# Substitutions in a nanobody against a nuclear transport factor 2 family protein

A phenylalanine on one of the target's helices is the landmark of this site, touched by four side chains of the starting nanobody. The target is a nuclear transport factor 2 family protein from Pseudomonadota. All structures here are computed, and every binding outcome is a prediction drawn from them, not a measurement.

Target sequence: MSSLRAFAFVALLALSSGLQPALAAQNDPKDVAAIREVVEAFRTSIIKKDKATFVTLFVSDNPAHVTWQLVDDDARVARLKTFVPEVRRVVRWPENNFLTMIDRITAVGSESIEEVFRDPVIDTDGEIASVNFNYSLLVNGKEEHWGREMWHLVRSDDGWKIISVIWSQRDPVPQ

Starting nanobody: QVQLQESGGGLVQPGGSLRLSCAASGTALSFKVMGWYRQAPGKERELVASILPNEPTNYAESVEGRFTISRDNVKNTLYLQMNSLKPEDTAMYYCRDLTTGSWGQGTQVTVSS

Structure prediction before any mutation:
Amino acid sequence: MSSLRAFAFVALLALSSGLQPALAAQNDPKDVAAIREVVEAFRTSIIKKDKATFVTLFVSDNPAHVTWQLVDDDARVARLKTFVPEVRRVVRWPENNFLTMIDRITAVGSESIEEVFRDPVIDTDGEIASVNFNYSLLVNGKEEHWGREMWHLVRSDDGWKIISVIWSQRDPVPQ
Amino acid sequence: QVQLQESGGGLVQPGGSLRLSCAASGTALSFKVMGWYRQAPGKERELVASILPNEPTNYAESVEGRFTISRDNVKNTLYLQMNSLKPEDTAMYYCRDLTTGSWGQGTQVTVSS
């Protein structure tokens, strides 16, 4: 009779003794601020055509280590197919990586290029992160395309680094 | 304003080569779908070659293997290299910004012996 009550009493003590799980600090202001610096450096390196800074934002300078993938919406796919019939919503072209993207930007002479980020949302536990936002790509202040962009980051020995960028592309909406 | 100015047309013998240029202003070609069209006398304009921002290209069957579309993003210039020219390539050649539909003025190519 005494062993069953002692066993139940130990189980109650185990439950009361702190079965609340440890929580990673979600969106610690220090981590959010560091990730915002990566977002700003990404934005400004495009404006400044600064390849050296841009490449440092990624986990590696090997494009095989970084996901870099667009998705065209239905309307854009339909329009592009009239000119290039093999286009798909998701196509892996040989020139589709972050290095070739910044090279195309840095090769542009006098034209201004800017990616506008709208209300970036950062979510992090201090070890990994996501950044999600609506964007527009502007050339000479005119919208070329727009959509949603999503990043994943890791905290490396050298700070926060981007490992994945995916985005959707839509033609400009008539005003 | 987007402006497109073609050059490099002329008279050439069959089997010859020409390189057409299209200088652009008011846009950045590196982000555009661009194309070359041609219009022979009494015919409608036809798409000859096209290029996406990240370099995928497409060609009409009649020119594939002989014509090459390319761009120089530093000069903001689109090119059409035309090799092994034939009399049936005689036409007015136009560059076009396929995003906006803007046309250039055209450059005449005449292939005759």

Numbering runs sequentially along each chain, not by an antibody scheme, making the landmark target F83. Substitutions are always in the binder, and each trial modifies the baseline, the best design so far.

## Trial 1: N to S at position 54, E to G at position 55, T to I at position 57

The predicted effect of these CDR2 substitutions on binding is favorable. Binder N54 packed on target W93, whereas S54 only grazes target L70, W93 and N96. Position 55 shifts its light contact from target E95 to W93, and position 57 from target E86 to V84. Removing an acid near E95 may ease repulsion, but these faint contacts explain little. All three substitutions enter the baseline.

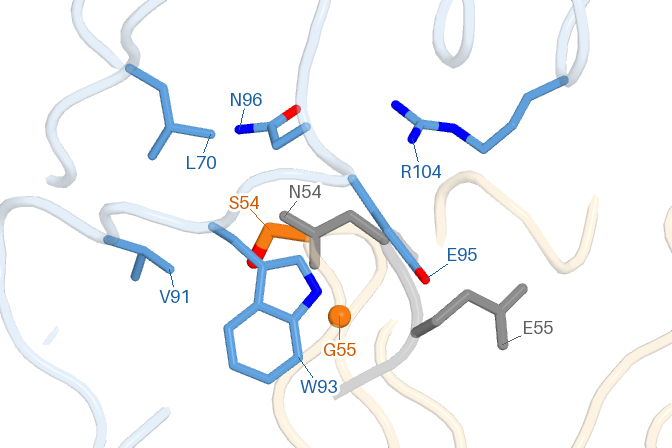
N to S at position 54 and E to G at position 55 near target W93, E95 and N96, with old side chains gray, new ones orange and target residues blue. Only one of the repeated predictions is pictured each time, with dashes for its possible hydrogen bonds; the text follows the consensus of the predictions, so the two can differ.

## Trial 2: L to Y at position 52, N to M at position 58

With this CDR2 pair, the binder is predicted to grip far worse. Binder L52 packed on target V84 and V87, while Y52 merely brushes L80 and V87. Binder M58 keeps target V84 but loses P85, and packing on target F83, V108 and E144 recedes elsewhere. Tyrosine may be too bulky for this aliphatic patch. The baseline stands.

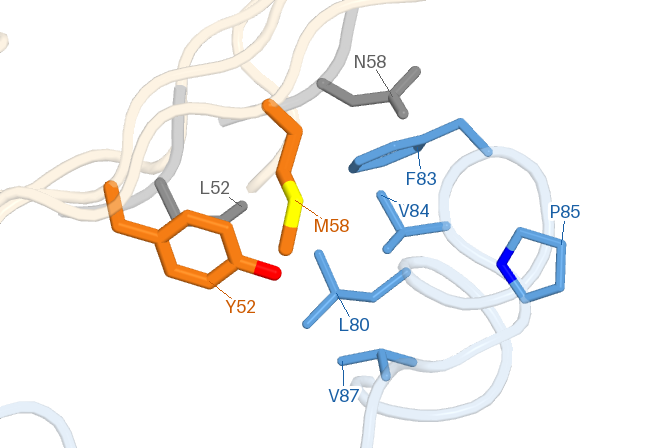
L to Y at position 52 and N to M at position 58, with target L80, V84, P85 and V87.

## Trial 3: S to G at position 30, P to S at position 53, S to D at position 54

This variant's predicted grip is looser than before. In CDR1, G30 trades packing on target R104 for a backbone hydrogen bond. Binder S53 still grazes R104, and D54 packs on target N96. Binder V33 and S50, however, lose their hold on target F83, perhaps because the more flexible loops settle differently. None is kept.

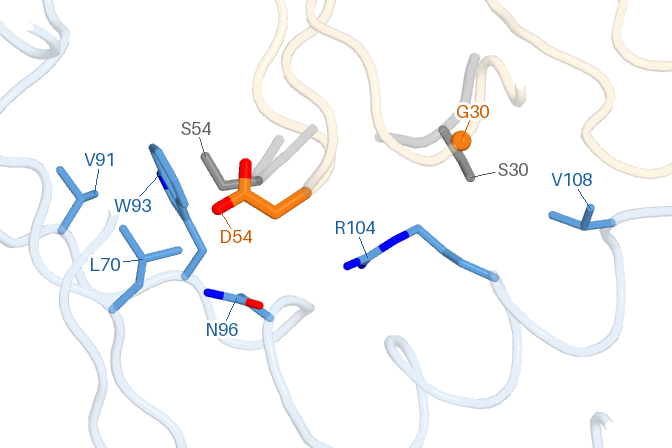
S to D at position 54 and S to G at position 30, with target N96 and R104.

## Trial 4: K to G at position 32

Swap in this CDR1 glycine and the result is a far weaker predicted binder. Binder K32 packed against target E144 and formed a salt bridge with it; without the lysine, no reliable pose emerges. The charge pair is probably an anchor, though glycine may also loosen the loop. K32 stays.

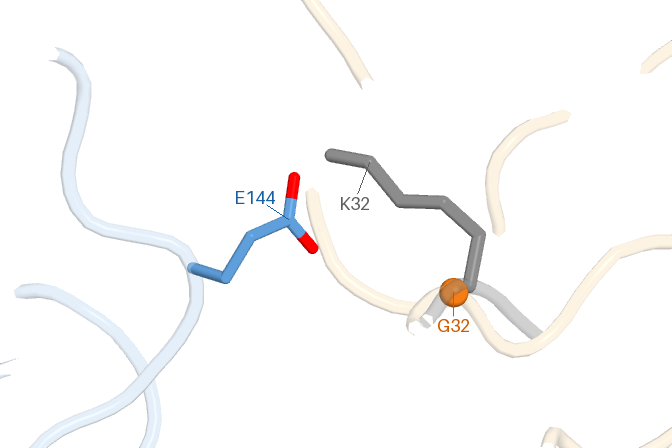
K to G at position 32, with target E144.

## Trial 5: T to G at position 27, S to I at position 50, N to D at position 58

The predicted outcome against the baseline is a large loss. Binder T27 grazed target E111, V139 and N140, S50 hydrogen-bonded to the backbone of target F83, and N58 packed on target V84 and P85. Isoleucine cannot make that hydrogen bond, but the new pose is too uncertain to assign blame. All are dropped.

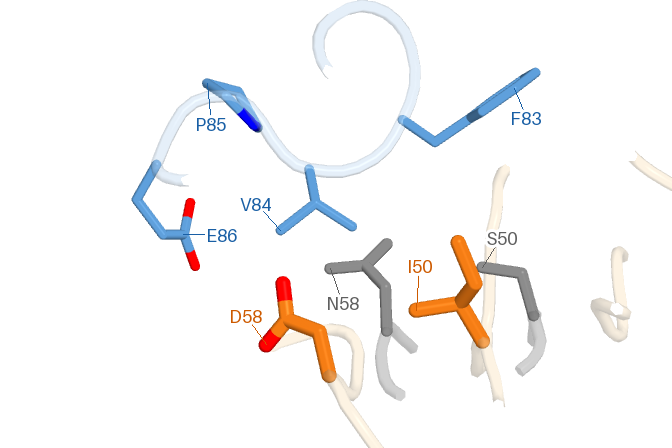
N to D at position 58 and S to I at position 50, with target F83, V84 and P85.

## Trial 6: T to N at position 27, S to M at position 30, L to Y at position 52

Versus the baseline, this trio is predicted to bind worse. Binder N27 remains peripheral, and M30 extends beyond target R104 to I105, V108 and I113. Binder Y52 again loses target V84, while V33 and L47 leave target F83, although binder R96 reaches it. Extra contacts apparently do not offset disturbing this patch. The baseline holds.

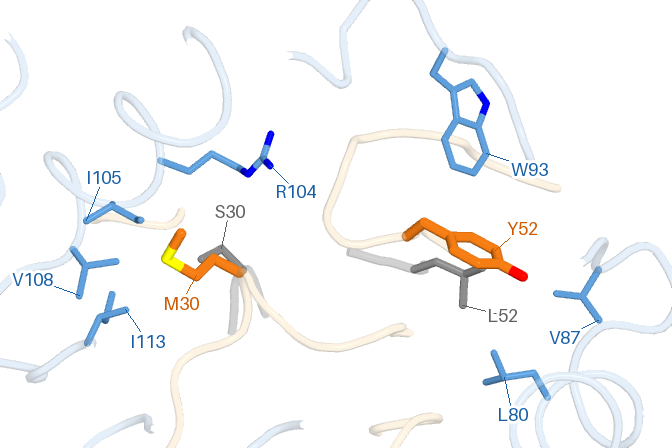
S to M at position 30 and L to Y at position 52, with target V87, R104, I105, V108 and I113.

## Trial 7: S to E at position 30, P to M at position 56, I to A at position 57

The computed effect on binding is strongly unfavorable. Binder E30 adds a salt bridge to target R104, and A57 still brushes target V84. In CDR2, P56 lay on target V91 and W93, but M56 moves to V84, E86 and V87. Framework L47 also loses target F83. The displaced packing may outweigh the charge pair, and nothing carries forward.

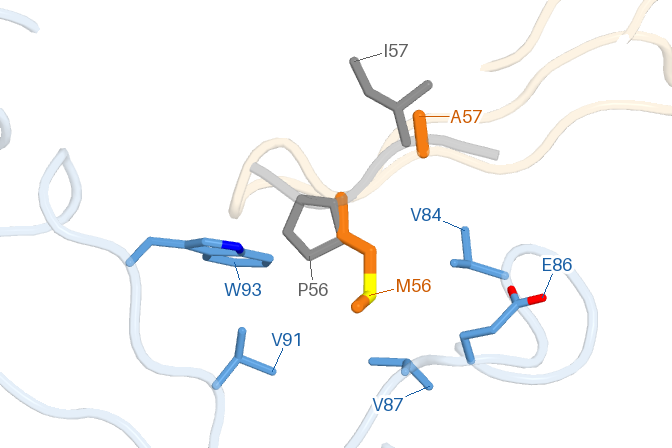
P to M at position 56 and I to A at position 57, with target V84, E86, V87, V91 and W93.

## Trial 8: S to R at position 30, S to E at position 50, G to S at position 55

With these substitutions, the modeled binder grips far worse. No dependable pose remains to replace the old contacts with target R104, F83 and W93. Binder R30 could repel R104, and E50 could bury a charge against F83, but neither is tested alone. The set is discarded.

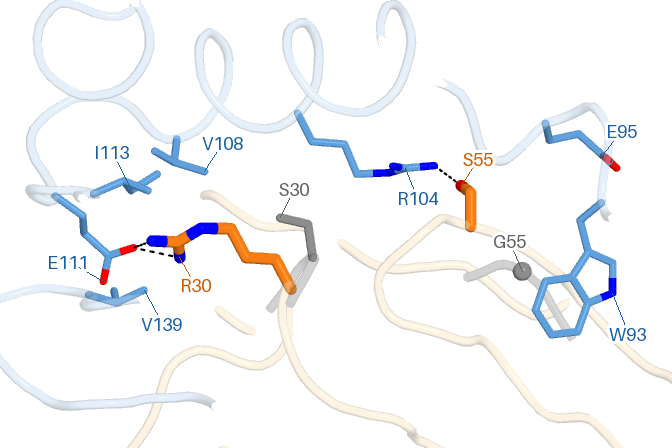
S to R at position 30 and G to S at position 55, with target W93 and R104.

## Trial 9: A to H at position 28, F to M at position 31, N to M at position 58

This variant's expected grip is far looser. In CDR1, H28 packs on target V108 and E111 but loses the backbone hydrogen bond to E111. Binder F31 sat against target I113, L137 and V139, whereas M31 only skims the first two. Binder M58 preserves its predecessor's contacts, so suspicion falls on CDR1, where methionine may poorly replace a broad ring. The baseline is unchanged.

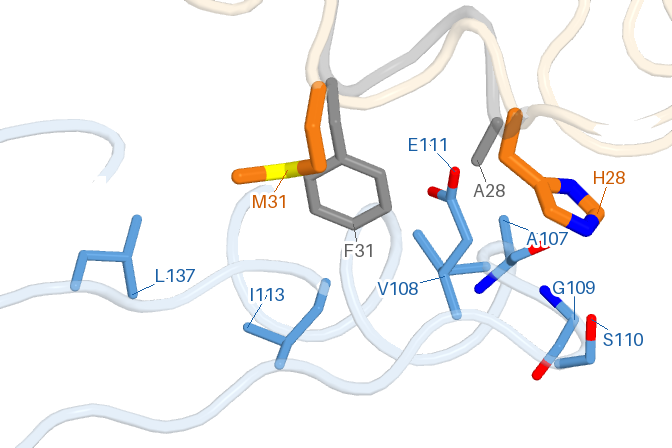
A to H at position 28 and F to M at position 31 near target V108, E111, I113 and L137, with the old binder laid onto the new pose.

## Trial 10: P to Y at position 53

Put tyrosine here and the binder ends up weaker in the prediction. Binder P53 hardly met target R104; Y53 packs on target L70 and hydrogen-bonds to Q169. Meanwhile binder F31 loses target V139, and V33 and S50 stop packing on target F83. The larger side chain seems to unseat established contacts, and P53 stays.

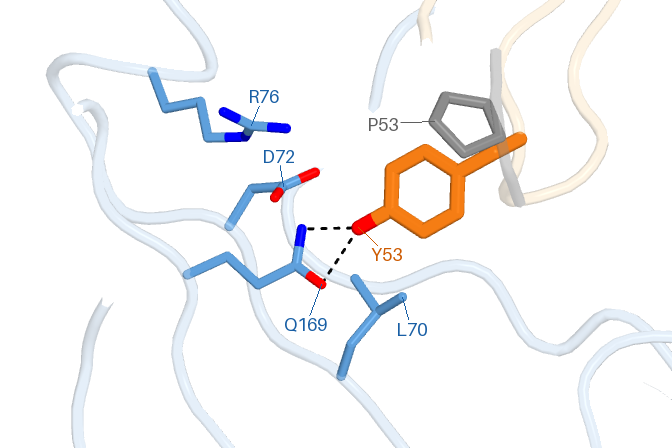
P to Y at position 53, with target L70 and Q169.

## Trial 11: A to V at position 28

Relative to the baseline, the computed outcome is a gain. Binder A28 packed on target V108 and made a backbone hydrogen bond to E111. V28 gives up that bond but packs on V108, E111 and V139, and framework N76 also reaches target V108. A small branched side chain plausibly fills this largely hydrophobic spot better. V28 joins the baseline.

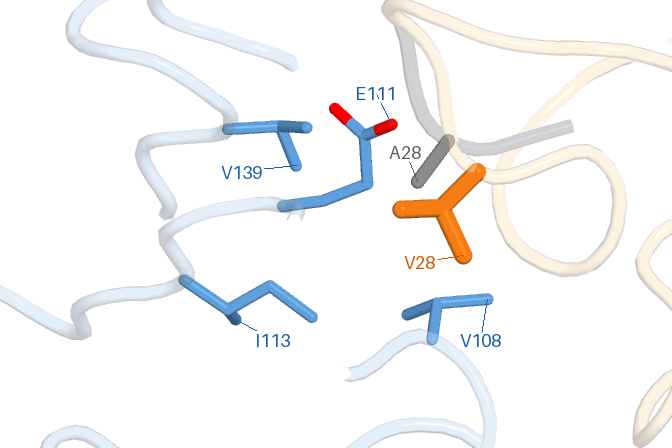
A to V at position 28, with target V108, E111 and V139.

## Trial 12: P to E at position 56

Versus the baseline, this substitution is expected to bind worse. Binder P56 packs on target V91 in the current model, while E56 rests on W93 instead. A flexible acid probably suits this nonpolar surface less than proline's rigid ring does. P56 is retained.

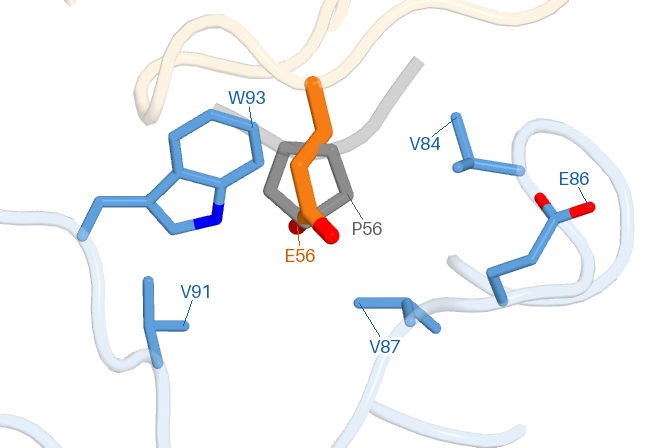
P to E at position 56, with target V91 and W93.

## Trial 13: L to I at position 29, T to D at position 99

The predicted effect of this pair is favorable. Position 29 in CDR1 has no steady target contact before or after. In CDR3, T99 only grazed target R79, whereas D99 forms a salt bridge with it. That bridge is the likelier explanation, though I29 could help shape its loop. Both enter the baseline.

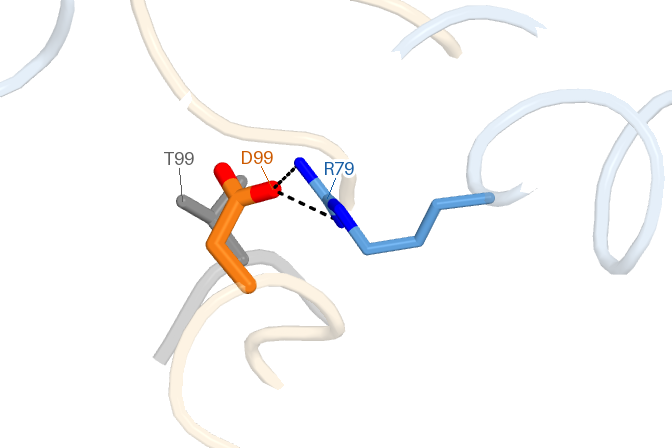
T to D at position 99, with target R79.

## Trial 14: V to D at position 33

With this CDR1 substitution, the binder is predicted to grip far worse. Binder V33 packed on target F83; D33 instead touches L80 and forms a salt bridge with target R76, as does binder D99. However, binder S50 loses its hydrogen bond, and L52 leaves target L80 and V84. Charge appears to disrupt this hydrophobic cluster even when it finds a partner. V33 stays.

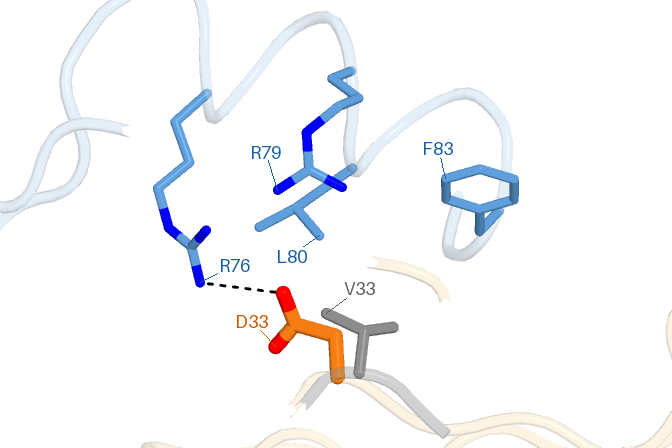
V to D at position 33, with target R76, L80 and F83.

## Trial 15: S to A at position 30, P to E at position 56, N to F at position 58

This variant's modeled grip is about the same as before. Binder A30 makes a backbone hydrogen bond to target R104, E56 keeps target W93 but loses V91, and F58 packs on target V84 and E86 instead of V84 and P85. New contacts with target N96, A107 and V108 may balance losses at L80 and F83. The baseline is kept.

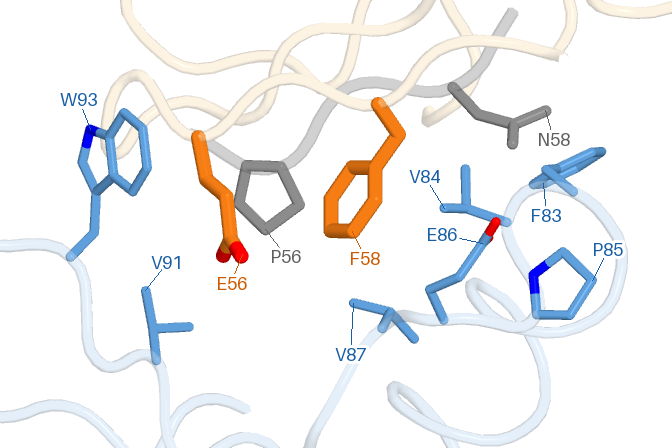
N to F at position 58 and P to E at position 56, with target V84, E86, V91 and W93.

## Trial 16: G to H at position 26, S to D at position 30, S to L at position 50

Swap these in and the predicted binder is much weaker. In CDR1, H26 gains a backbone hydrogen bond to target E111, and D30 a salt bridge to target R104. Binder L50 still packs on target F83 but lacks serine's hydrogen bond, and binder L47, P56 and N58 each lose packing. Leucine may crowd a space suited to serine. None is adopted.

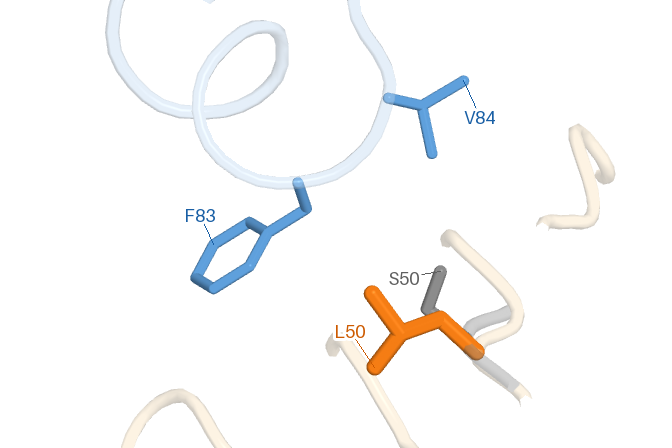
S to L at position 50, with target F83 and V84.

## Trial 17: S to A at position 30, P to E at position 56

Compared with the baseline, the predicted outcome is a loss. Binder A30 still packs on target R104, but E56 keeps only target V91, and L47 leaves target F83. This design differs from trial 15 only in lacking F58, which suggests that phenylalanine compensated there. The baseline stands.

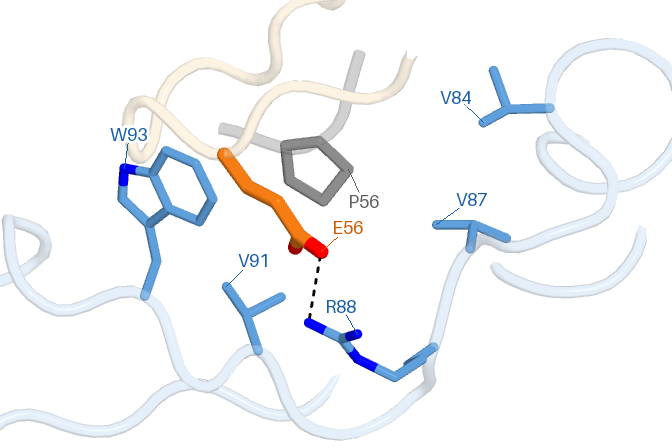
P to E at position 56, with target V91 and W93.

## The resulting design

The best design comes from trial 13 and carries V28, I29, S54, G55, I57 and D99. It is predicted to bind far better than the starting nanobody, with a confidently modeled interface.

Final sequence: QVQLQESGGGLVQPGGSLRLSCAASGTVISFKVMGWYRQAPGKERELVASILPSGPINYAESVEGRFTISRDNVKNTLYLQMNSLKPEDTAMYYCRDLDTGSWGQGTQVTVSS

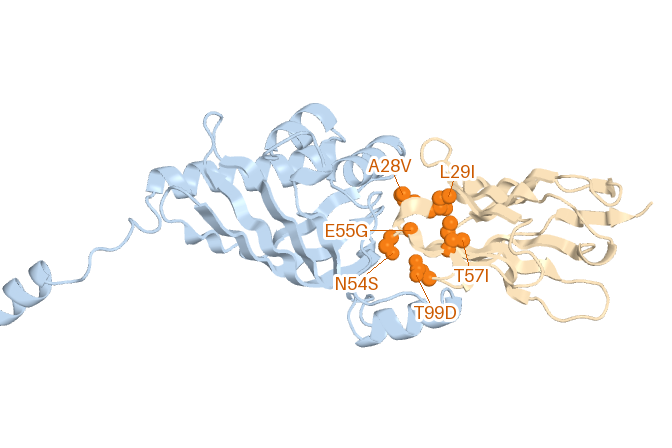
The final complex, with the target pale blue, the binder pale orange and side chains that differ from the start as orange spheres.

## What this target wants

The predictions favor an intact cluster around target F83: hydrophobic binder V33, L47 and L98, with a small S50 hydrogen-bonding to the target backbone. Alongside it, they favor aliphatic binder L52 on target L80, V84 and V87, and rigid P56 on target V91 and W93. Position 58 covers target V84 with asparagine, and phenylalanine also appears acceptable.

On the hydrophobic patch of target V108, I113 and V139, they favor compact binder V28 and aromatic F31. The preferred charge pairs are binder K32 with target E144 and, less cleanly isolated, binder D99 with target R79.

The predictions argue against glycine at binder position 32, an acid at 33 or 56, and tyrosine at 53. Larger residues at 50 and 52 also look unpromising, though they appear only in combinations. Above all, they disfavor buying a new salt bridge or hydrogen bond at the cost of packing around target F83.